# Minibinder variants against a DUF2383 domain-containing protein

The target is a DUF2383 domain-containing protein from Pseudomonadota.

Target sequence: MSHIQLINSLLQNELSAVAAYQQALNKFRKQTALGEMDFLMSSFEDHKAAVFSLQGKIKRLGGTAVQDSGAWGTWAKITMAGANLLGKQTALKALREGELTGFEEYEKALQDHELPAEARSLIETKLLPAQQRHMRTLDSLLDAVMA

Starting binder sequence: MISKEQALEIIKKMVSNVSKAAAHELLTYGKKYDSELANELFKEFGIDPNEEFPEYYGFLFAIGKILLKDLIEVIK

Predicted starting complex, target first:
């Protein structure tokens, strides 16, 4: 996989995360404890920052960055509507699985010899730590909801 | 609390709102939890369960897999 394709796959995963958190914010704004809302807002902002950073790296490397989620917007609406009907536990579990997917993609990218040094630095110092924080916080929120 | 009929309708919307490759992967995942339902949906949407497709991963697809598992639990 080329270095541009590799970074674009990471970007697409972050665009997916932005869409998912946007839908969670839209669905839960009236039914959410203060700490949960702070997490959703903070995670949404972290993923938006990741999108901007990855788009910037792709452009500096002379590539074309993917710009939108496409059909994933409709998918996000369907899945988050279903999660809302099943309850907050399902929605938090889904976000946790999404964060795990993103973490695994960053770990794979760090092992890929095609990964440019500036992208490696971005992932190691900012993006991967953010994924880990999100997973830890989601685990805590899930423990509280499931107890 | 949703009904079994509501759960099935959501599953069908999920399958119909992705590419054939993503639908194949989603139903293959769902087969682990209810193979009879998954096979019926393979037929309904014209998806060959034995055709090889690339695996489909991403934040939003991971969300769909968790939702599918929980929706199947409502139906069973």
């Amino acid at each position: 996989m080329s270095h541009i394709q590799l970074i674009n796959s990471l970007l697409q995963n972050e665009l997916s995360a932005v869409a998912a958190y946007q839908q969670a914010l839209n669905k839960f704004r009236k039914q959410t404890a203060l700490g949960e809302m702070d997490f959703l807002m903070s995670s949404f902002e972290d993923h938006k920052a990741a999108v901007f950073s990855l788009q910037g790296k792709i452009k500096r490397l002379g590539g074309t960055a993917v710009q939108d989620s496409g059909a994933w917007g409709t998918w996000a609406k369907i899945t988050m509507a279903g999660a809302n009907l099943l309850g907050k536990q399902t929605a938090l579990k889904a976000l946790r699985e999404g964060e795990l997917t993103g973490f695994e993609e960053y770990e794979k990218a760090l092992q890929d010899h095609e990964l440019p040094a500036e992208a490696r630095s971005l992932i190691e110092t900012k993006l991967l730590p953010a994924q880990q924080r999100h997973m830890r916080t989601l685990d805590s929120l899930l423990d509280a909801v499931m107890a | 609390m949703i009904s079994k009929e509501q759960a099935l309708e959501i599953i069908k919307k999920m399958v119909s709102n992705v590419s054939k490759a993503a639908a194949h992967e989603l139903l293959t995942y769902g087969k682990k939890y209810d193979s009879e339902l998954a096979n019926e949906l393979f037929k309904e949407f014209g998806i060959d369960p034995n055709e090889e497709f690339p695996e489909y991963y991403g934040f939003l697809f991971a969300i769909g897999k968790i939702l599918l598992k929980d929706l199947i639990e409502v139906i069973k």

All structures and binding outcomes described here are computed predictions, not measurements.

## Binder helix 4 and the preceding loop

The first mutant, Ile63Val, shortens a helix 4 side chain that rests against target Met80 and Ala94. It is predicted to improve binding and becomes the working design. Valine keeps both partners, so the contacts do not explain the gain, though the smaller side chain may fit more easily.

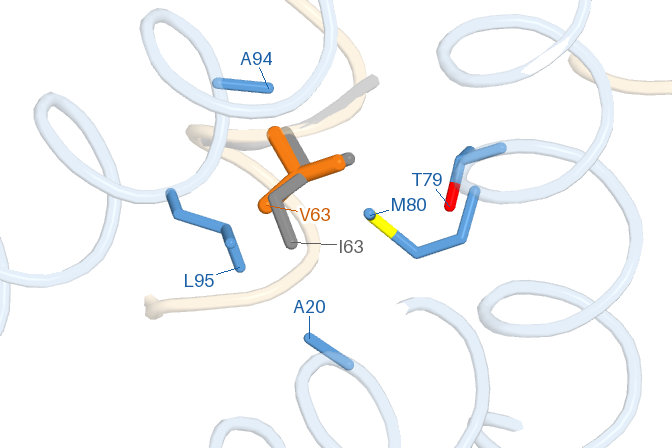
Ile63Val near target Met80, Ala94 and Leu95, with the old side chain in gray, the new one in orange and target residues in blue. Each close-up shows one of several predicted models, with close polar atoms joined by dashes; the text counts only contacts that most of the models share.

Tyr57Asn and Leu60Gln come together. Binder Tyr57 grazes target Glu105, while Leu60 lies among target Ser16, Ala20, Trp72, Trp75 and Ala76. The pair is predicted to be neutral and is not kept. Asn57 brushes target Thr101 and Glu105, and Gln60 loses both alanines but hydrogen bonds to Ser16, which may offset the lost packing.

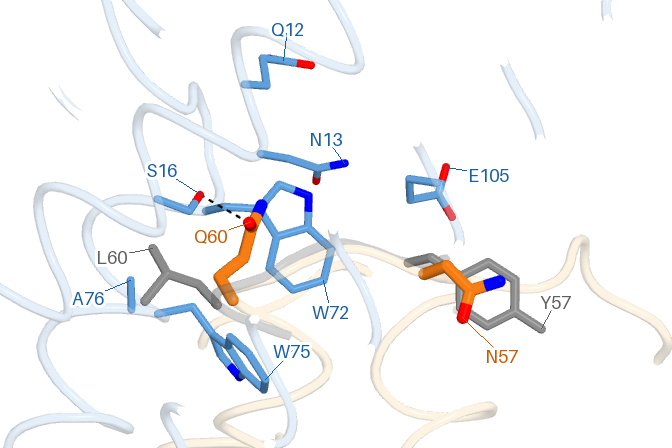
Leu60Gln and Tyr57Asn with target Ser16, Trp72, Trp75 and Glu105.

## The target surface from Trp75 to Leu86

Lys13Met replaces a helix 1 residue that only just reaches target Ile78. Predicted binding is essentially unchanged, and Lys13 stays. Methionine sits more fully against Ile78, but this extra nonpolar contact seems to be worth little.

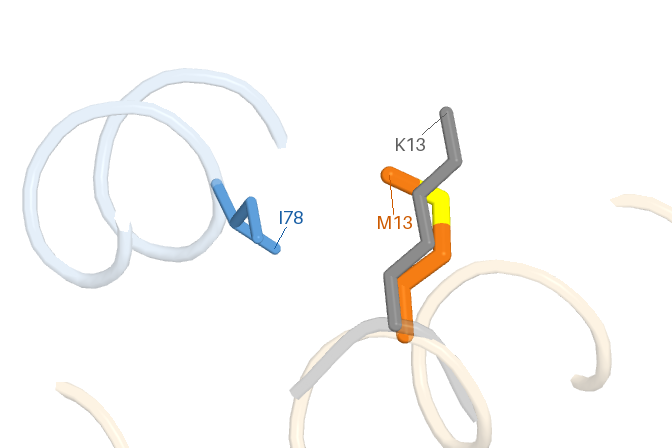
Lys13Met beside target Ile78.

The next mutant combines Met14Arg with Leu67Thr. Both original residues touch target Thr79, and Leu67 also covers target Gly82 and Ala83. The combination is predicted to destabilize the complex severely and is dropped. No reliable bound arrangement emerges. Charge or polarity probably suits this largely nonpolar patch poorly, but neither replacement can be singled out.

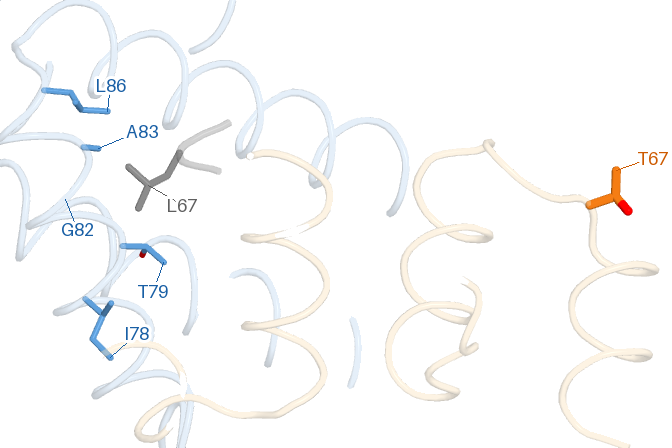
Leu67Thr, overlaid on the working design's pose, with target Thr79, Gly82 and Ala83.

Leu67Lys alone changes the same helix 4 leucine over target Thr79, Gly82 and Ala83. It is predicted to be strongly deleterious and is discarded. Again the binder cannot be placed with confidence, plausibly because these small, uncharged target residues offer nothing to compensate a buried charge.

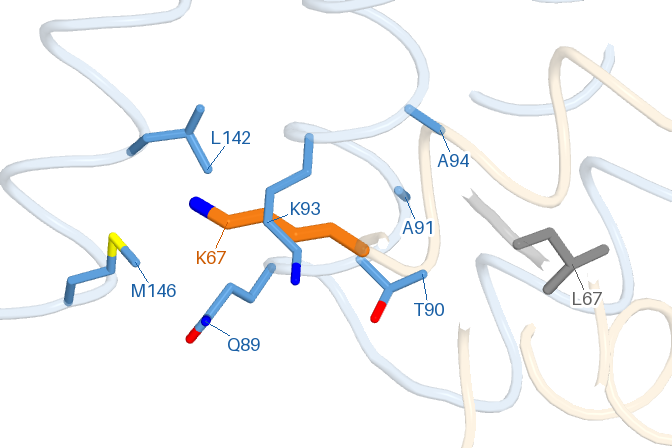
Leu67Lys, overlaid on the working design's pose, with target Thr90, Lys93 and Ala94.

Val18Ile adds one carbon to a binder loop residue lying against target Trp75. The replacement is predicted to boost binding greatly and joins the working design. Trp75 remains the partner, so the likely explanation is that isoleucine covers its broad indole ring better.

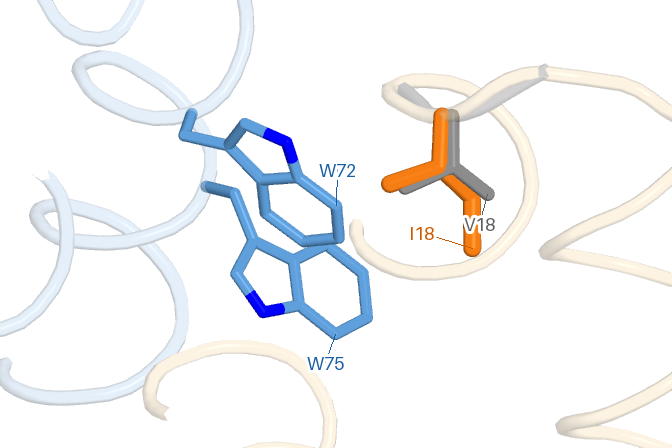
Val18Ile with target Trp72 and Trp75.

Near the binder's N terminus, Ile2Glu replaces a residue in contact with target Leu85 and Leu86. This mutant is predicted to impair binding, so Ile2 is retained. Glutamate holds no lasting contact with the target. Binder Gln6, Ile10 and Asp70 pick up contacts with the two leucines, apparently without making up for the lost hydrophobic side chain.

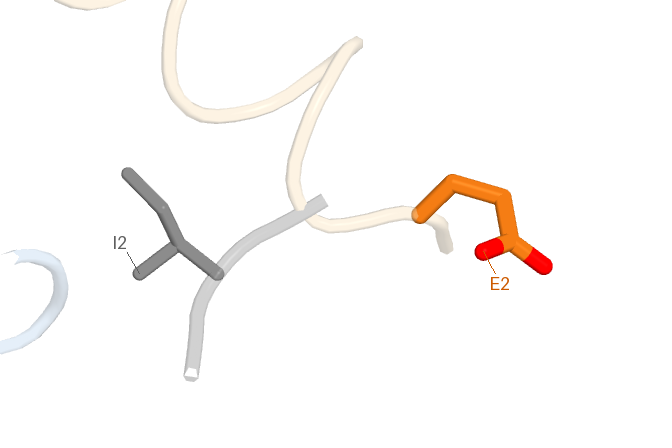
Ile2Glu, with the earlier binder overlaid on the new pose and no target residue near enough to draw.

Leu71Ile moves the branch point of a helix 4 side chain that meets target Leu86. It is predicted to diminish binding and is set aside. The Leu86 contact survives, leaving the cause unclear; branching next to the backbone may fit less well at this spot.

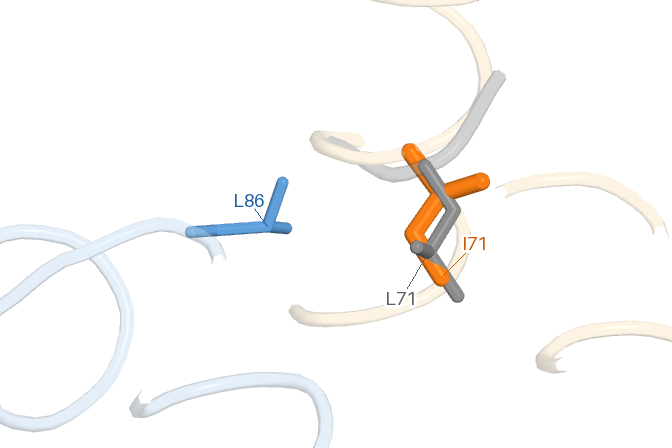
Leu71Ile beside target Leu86.

Further along helix 4, Val74Met lengthens a residue that only skims target Leu86. The replacement is predicted to be deleterious and is not adopted. Methionine does settle against Leu86, so the contacts give no clear reason, although ordering a flexible side chain may cost more than it returns.

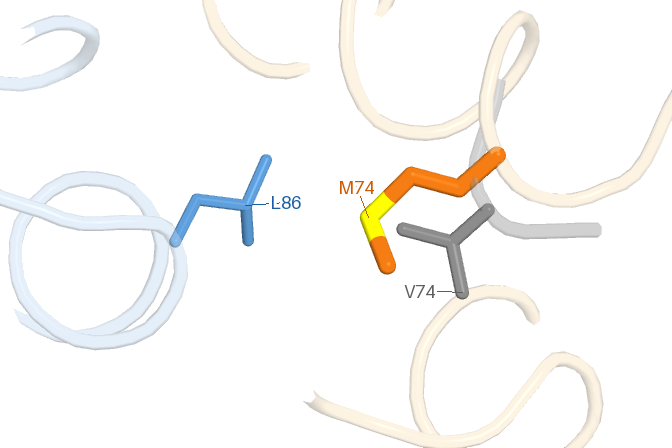
Val74Met beside target Leu86.

## Helix 4 and the target's charged residues

Tyr57Arg is paired with Leu67Val. The binder's tyrosine lightly touches target Glu105, and its leucine covers target Thr79, Gyl82 and Ala83. Together the replacements are predicted to stabilize the complex, and both enter the working design. Arg57 forms salt bridges with target Glu104 and Glu105, while Val67 stays nonpolar and keeps the leucine's partners. Charge pairing is a plausible source of the gain, but neither replacement is tested alone.

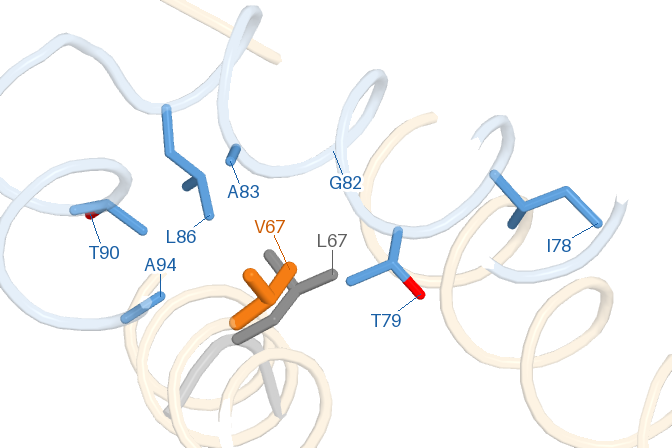
Leu67Val with target Thr79, Gly82, Ala83 and Leu86.

Ile66Val trims a binder side chain lying along target Lys93, Ala94 and Glu97. The predicted effect is neutral, and Ile66 stays. Valine reaches the same residues, suggesting that the extra carbon is dispensable. Binder Phe59 loses its backbone hydrogen bond to target Ser16 at no evident cost.

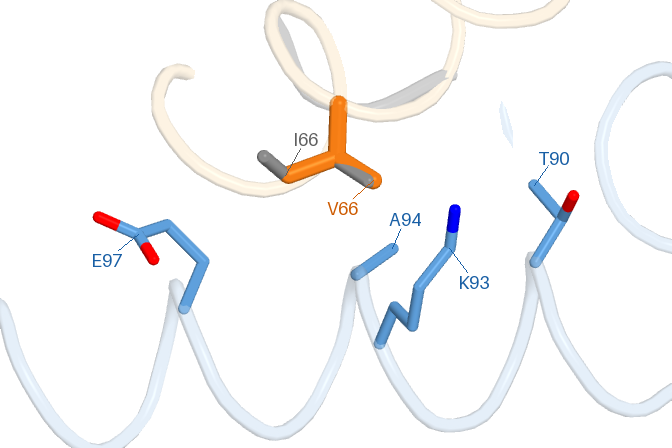
Ile66Val with target Lys93, Ala94 and Glu97.

Ala62Lys puts a long, positive side chain where the binder's alanine meets target Glu97. It is predicted to impair binding sharply and is rejected. Lysine touches target Glu97 and Thr101 without forming a salt bridge, and binder Phe59 and Leu60 both lose their backbone hydrogen bonds to target Ser16. Its bulk may lever the start of helix 4 out of position.

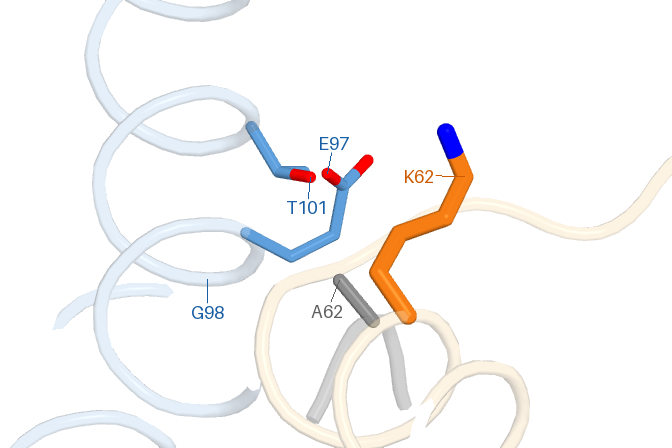
Ala62Lys with target Glu97, Gly98 and Thr101.

## The two ends of helix 4 and neighboring helix 1

Phe59Glu replaces a binder ring nestled among target Ser16, Ala17, Ala20, Tyr21, Leu95, Gly98 and Glu99, at a position whose backbone hydrogen bonds to target Asn13 and Ser16. The mutant is predicted to be highly deleterious, and Phe59 remains. Glu59 makes no stable contact, and the salt bridges of binder Arg57 disappear too. Most likely a carboxylate can neither fill this pocket nor sit comfortably near Glu99.

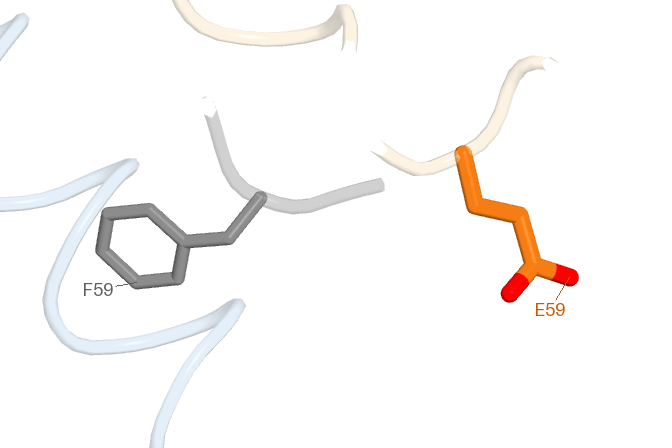
Phe59Glu, with the earlier binder overlaid on the new pose and no target residue within drawing range.

Asp70Tyr exchanges a binder residue that hydrogen bonds to target Thr90 and forms a salt bridge with target Lys93. Modelled binding stays about level, so the working design is unchanged. Tyrosine lies against target Leu86, Thr90 and Lys93 and hydrogen bonds to the lysine, which may balance the lost charge pair.

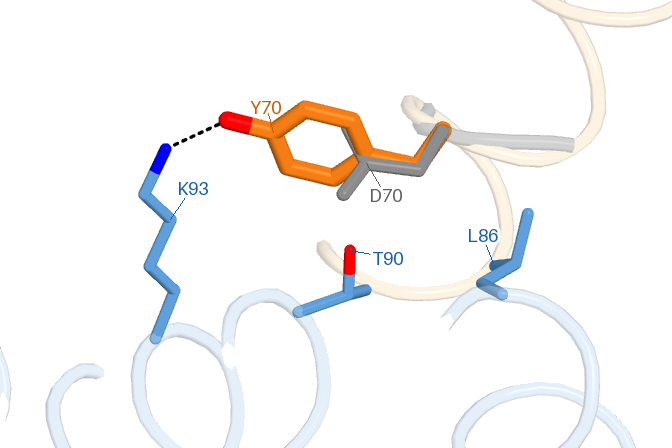
Asp70Tyr with target Leu86, Thr90 and Lys93.

Phe59Trp enlarges the ring in the pocket lined by target Ala17, Ala20 and Gly98. It is predicted to be neutral and is not carried forward. Tryptophan keeps the phenylalanine's packing partners and hydrogen bonds to the Gly98 backbone, while the binder's backbone bonds to target Ser16 are lost. The pocket appears to accept either aromatic residue.

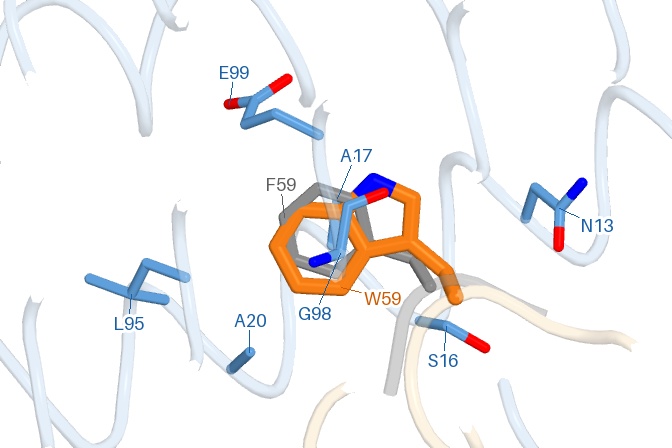
Phe59Trp with target Asn13, Ser16, Ala20, Leu95 and Gly98.

Met14Leu and Asp70Glu are combined next. In the working design, Met14 now rests on target Trp75 and makes a backbone hydrogen bond to it, and Asp70 engages target Thr90 and Lys93. No appreciable change in binding is predicted, and neither replacement is kept. Leu14 adds target Ile78 and Thr79, whereas Glu70 touches target Leu86 and Thr90 without the aspartate's polar bonds. Gains and losses may cancel, or each change may matter little.

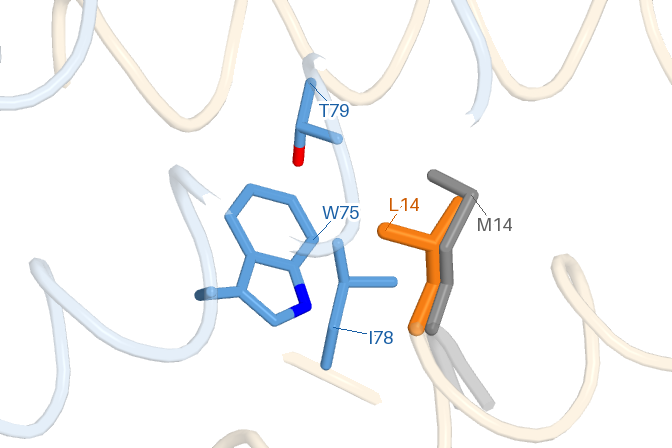
Met14Leu with target Trp75, Ile78 and Thr79.

Ala62Asn places an amide at the binder position next to target Glu97. This is predicted to be neutral, and alanine stays. Asparagine hydrogen bonds to target Thr101. Binder Phe59 loses its backbone bond to target Ser16 but Leu60 keeps its own, suggesting that asparagine disturbs the helix less than the longer lysine does.

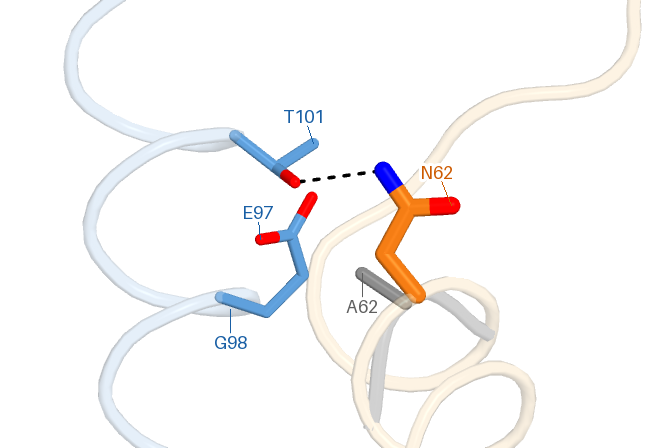
Ala62Asn with target Glu97, Gly98 and Thr101.

Phe59Ser puts a small hydroxyl side chain in place of the ring that spans the target pocket from Ala17 to Leu95. It is predicted to diminish binding greatly and is not retained. Serine hydrogen bonds to target Asn13 and the Gly98 backbone, but its packing shrinks to Gly98 alone. Polar bonds apparently cannot substitute for filling the pocket.

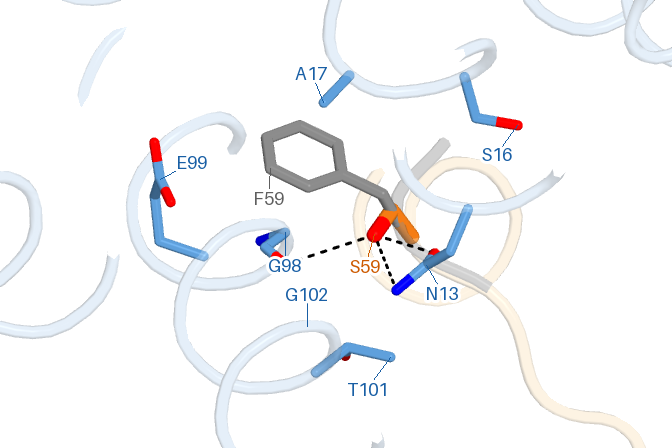
Phe59Ser with target Asn13, Ser16, Ala17 and Gly98.

## The whole interface

The best design of the series carries Val18Ile, Tyr57Arg, Ile63Val and Leu67Val, and is predicted to bind far better than the starting binder.

Final binder sequence: MISKEQALEIIKKMVSNISKAAAHELLTYGKKYDSELANELFKEFGIDPNEEFPEYRGFLFAVGKIVLKDLIEVIK

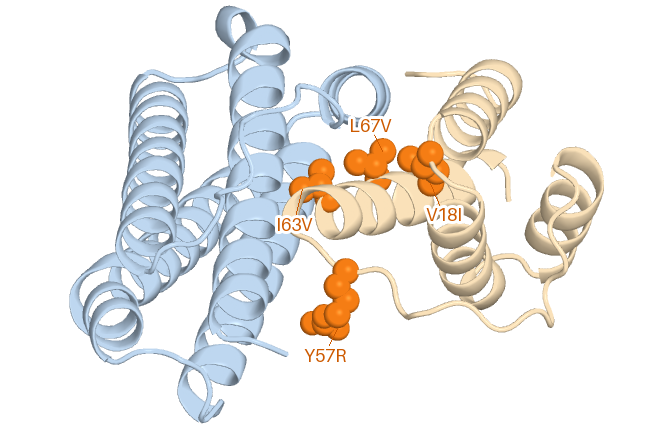
The final complex, with the target in pale blue, the binder in pale orange and the side chains that differ from the start as orange spheres.

The predictions favor an aromatic anchor, phenylalanine or tryptophan, at binder position 59, filling the pocket around target Ala17, Ala20 and Gly98. Nearby they favor compact side chains: valine at 63, alanine or asparagine at 62, and a nonpolar valine or leucine at 67. Isoleucine at 18 is strongly preferred to valine against target Trp75, and binder Ile2 and Leu71 suit the patch around target Leu86. Arginine at 57 complements target Glu104 and Glu105, although its predicted benefit is seen only together with Val67. Binder positions 13, 66 and 70 tolerate the alternatives tried.

The predictions argue against a small or acidic residue at 59, lysine at 62 or 67, glutamate at 2, and Arg14 combined with Thr67. They also disfavor isoleucine at 71 and methionine at 74, where keeping or adding a hydrophobic contact is not enough to preserve modelled binding.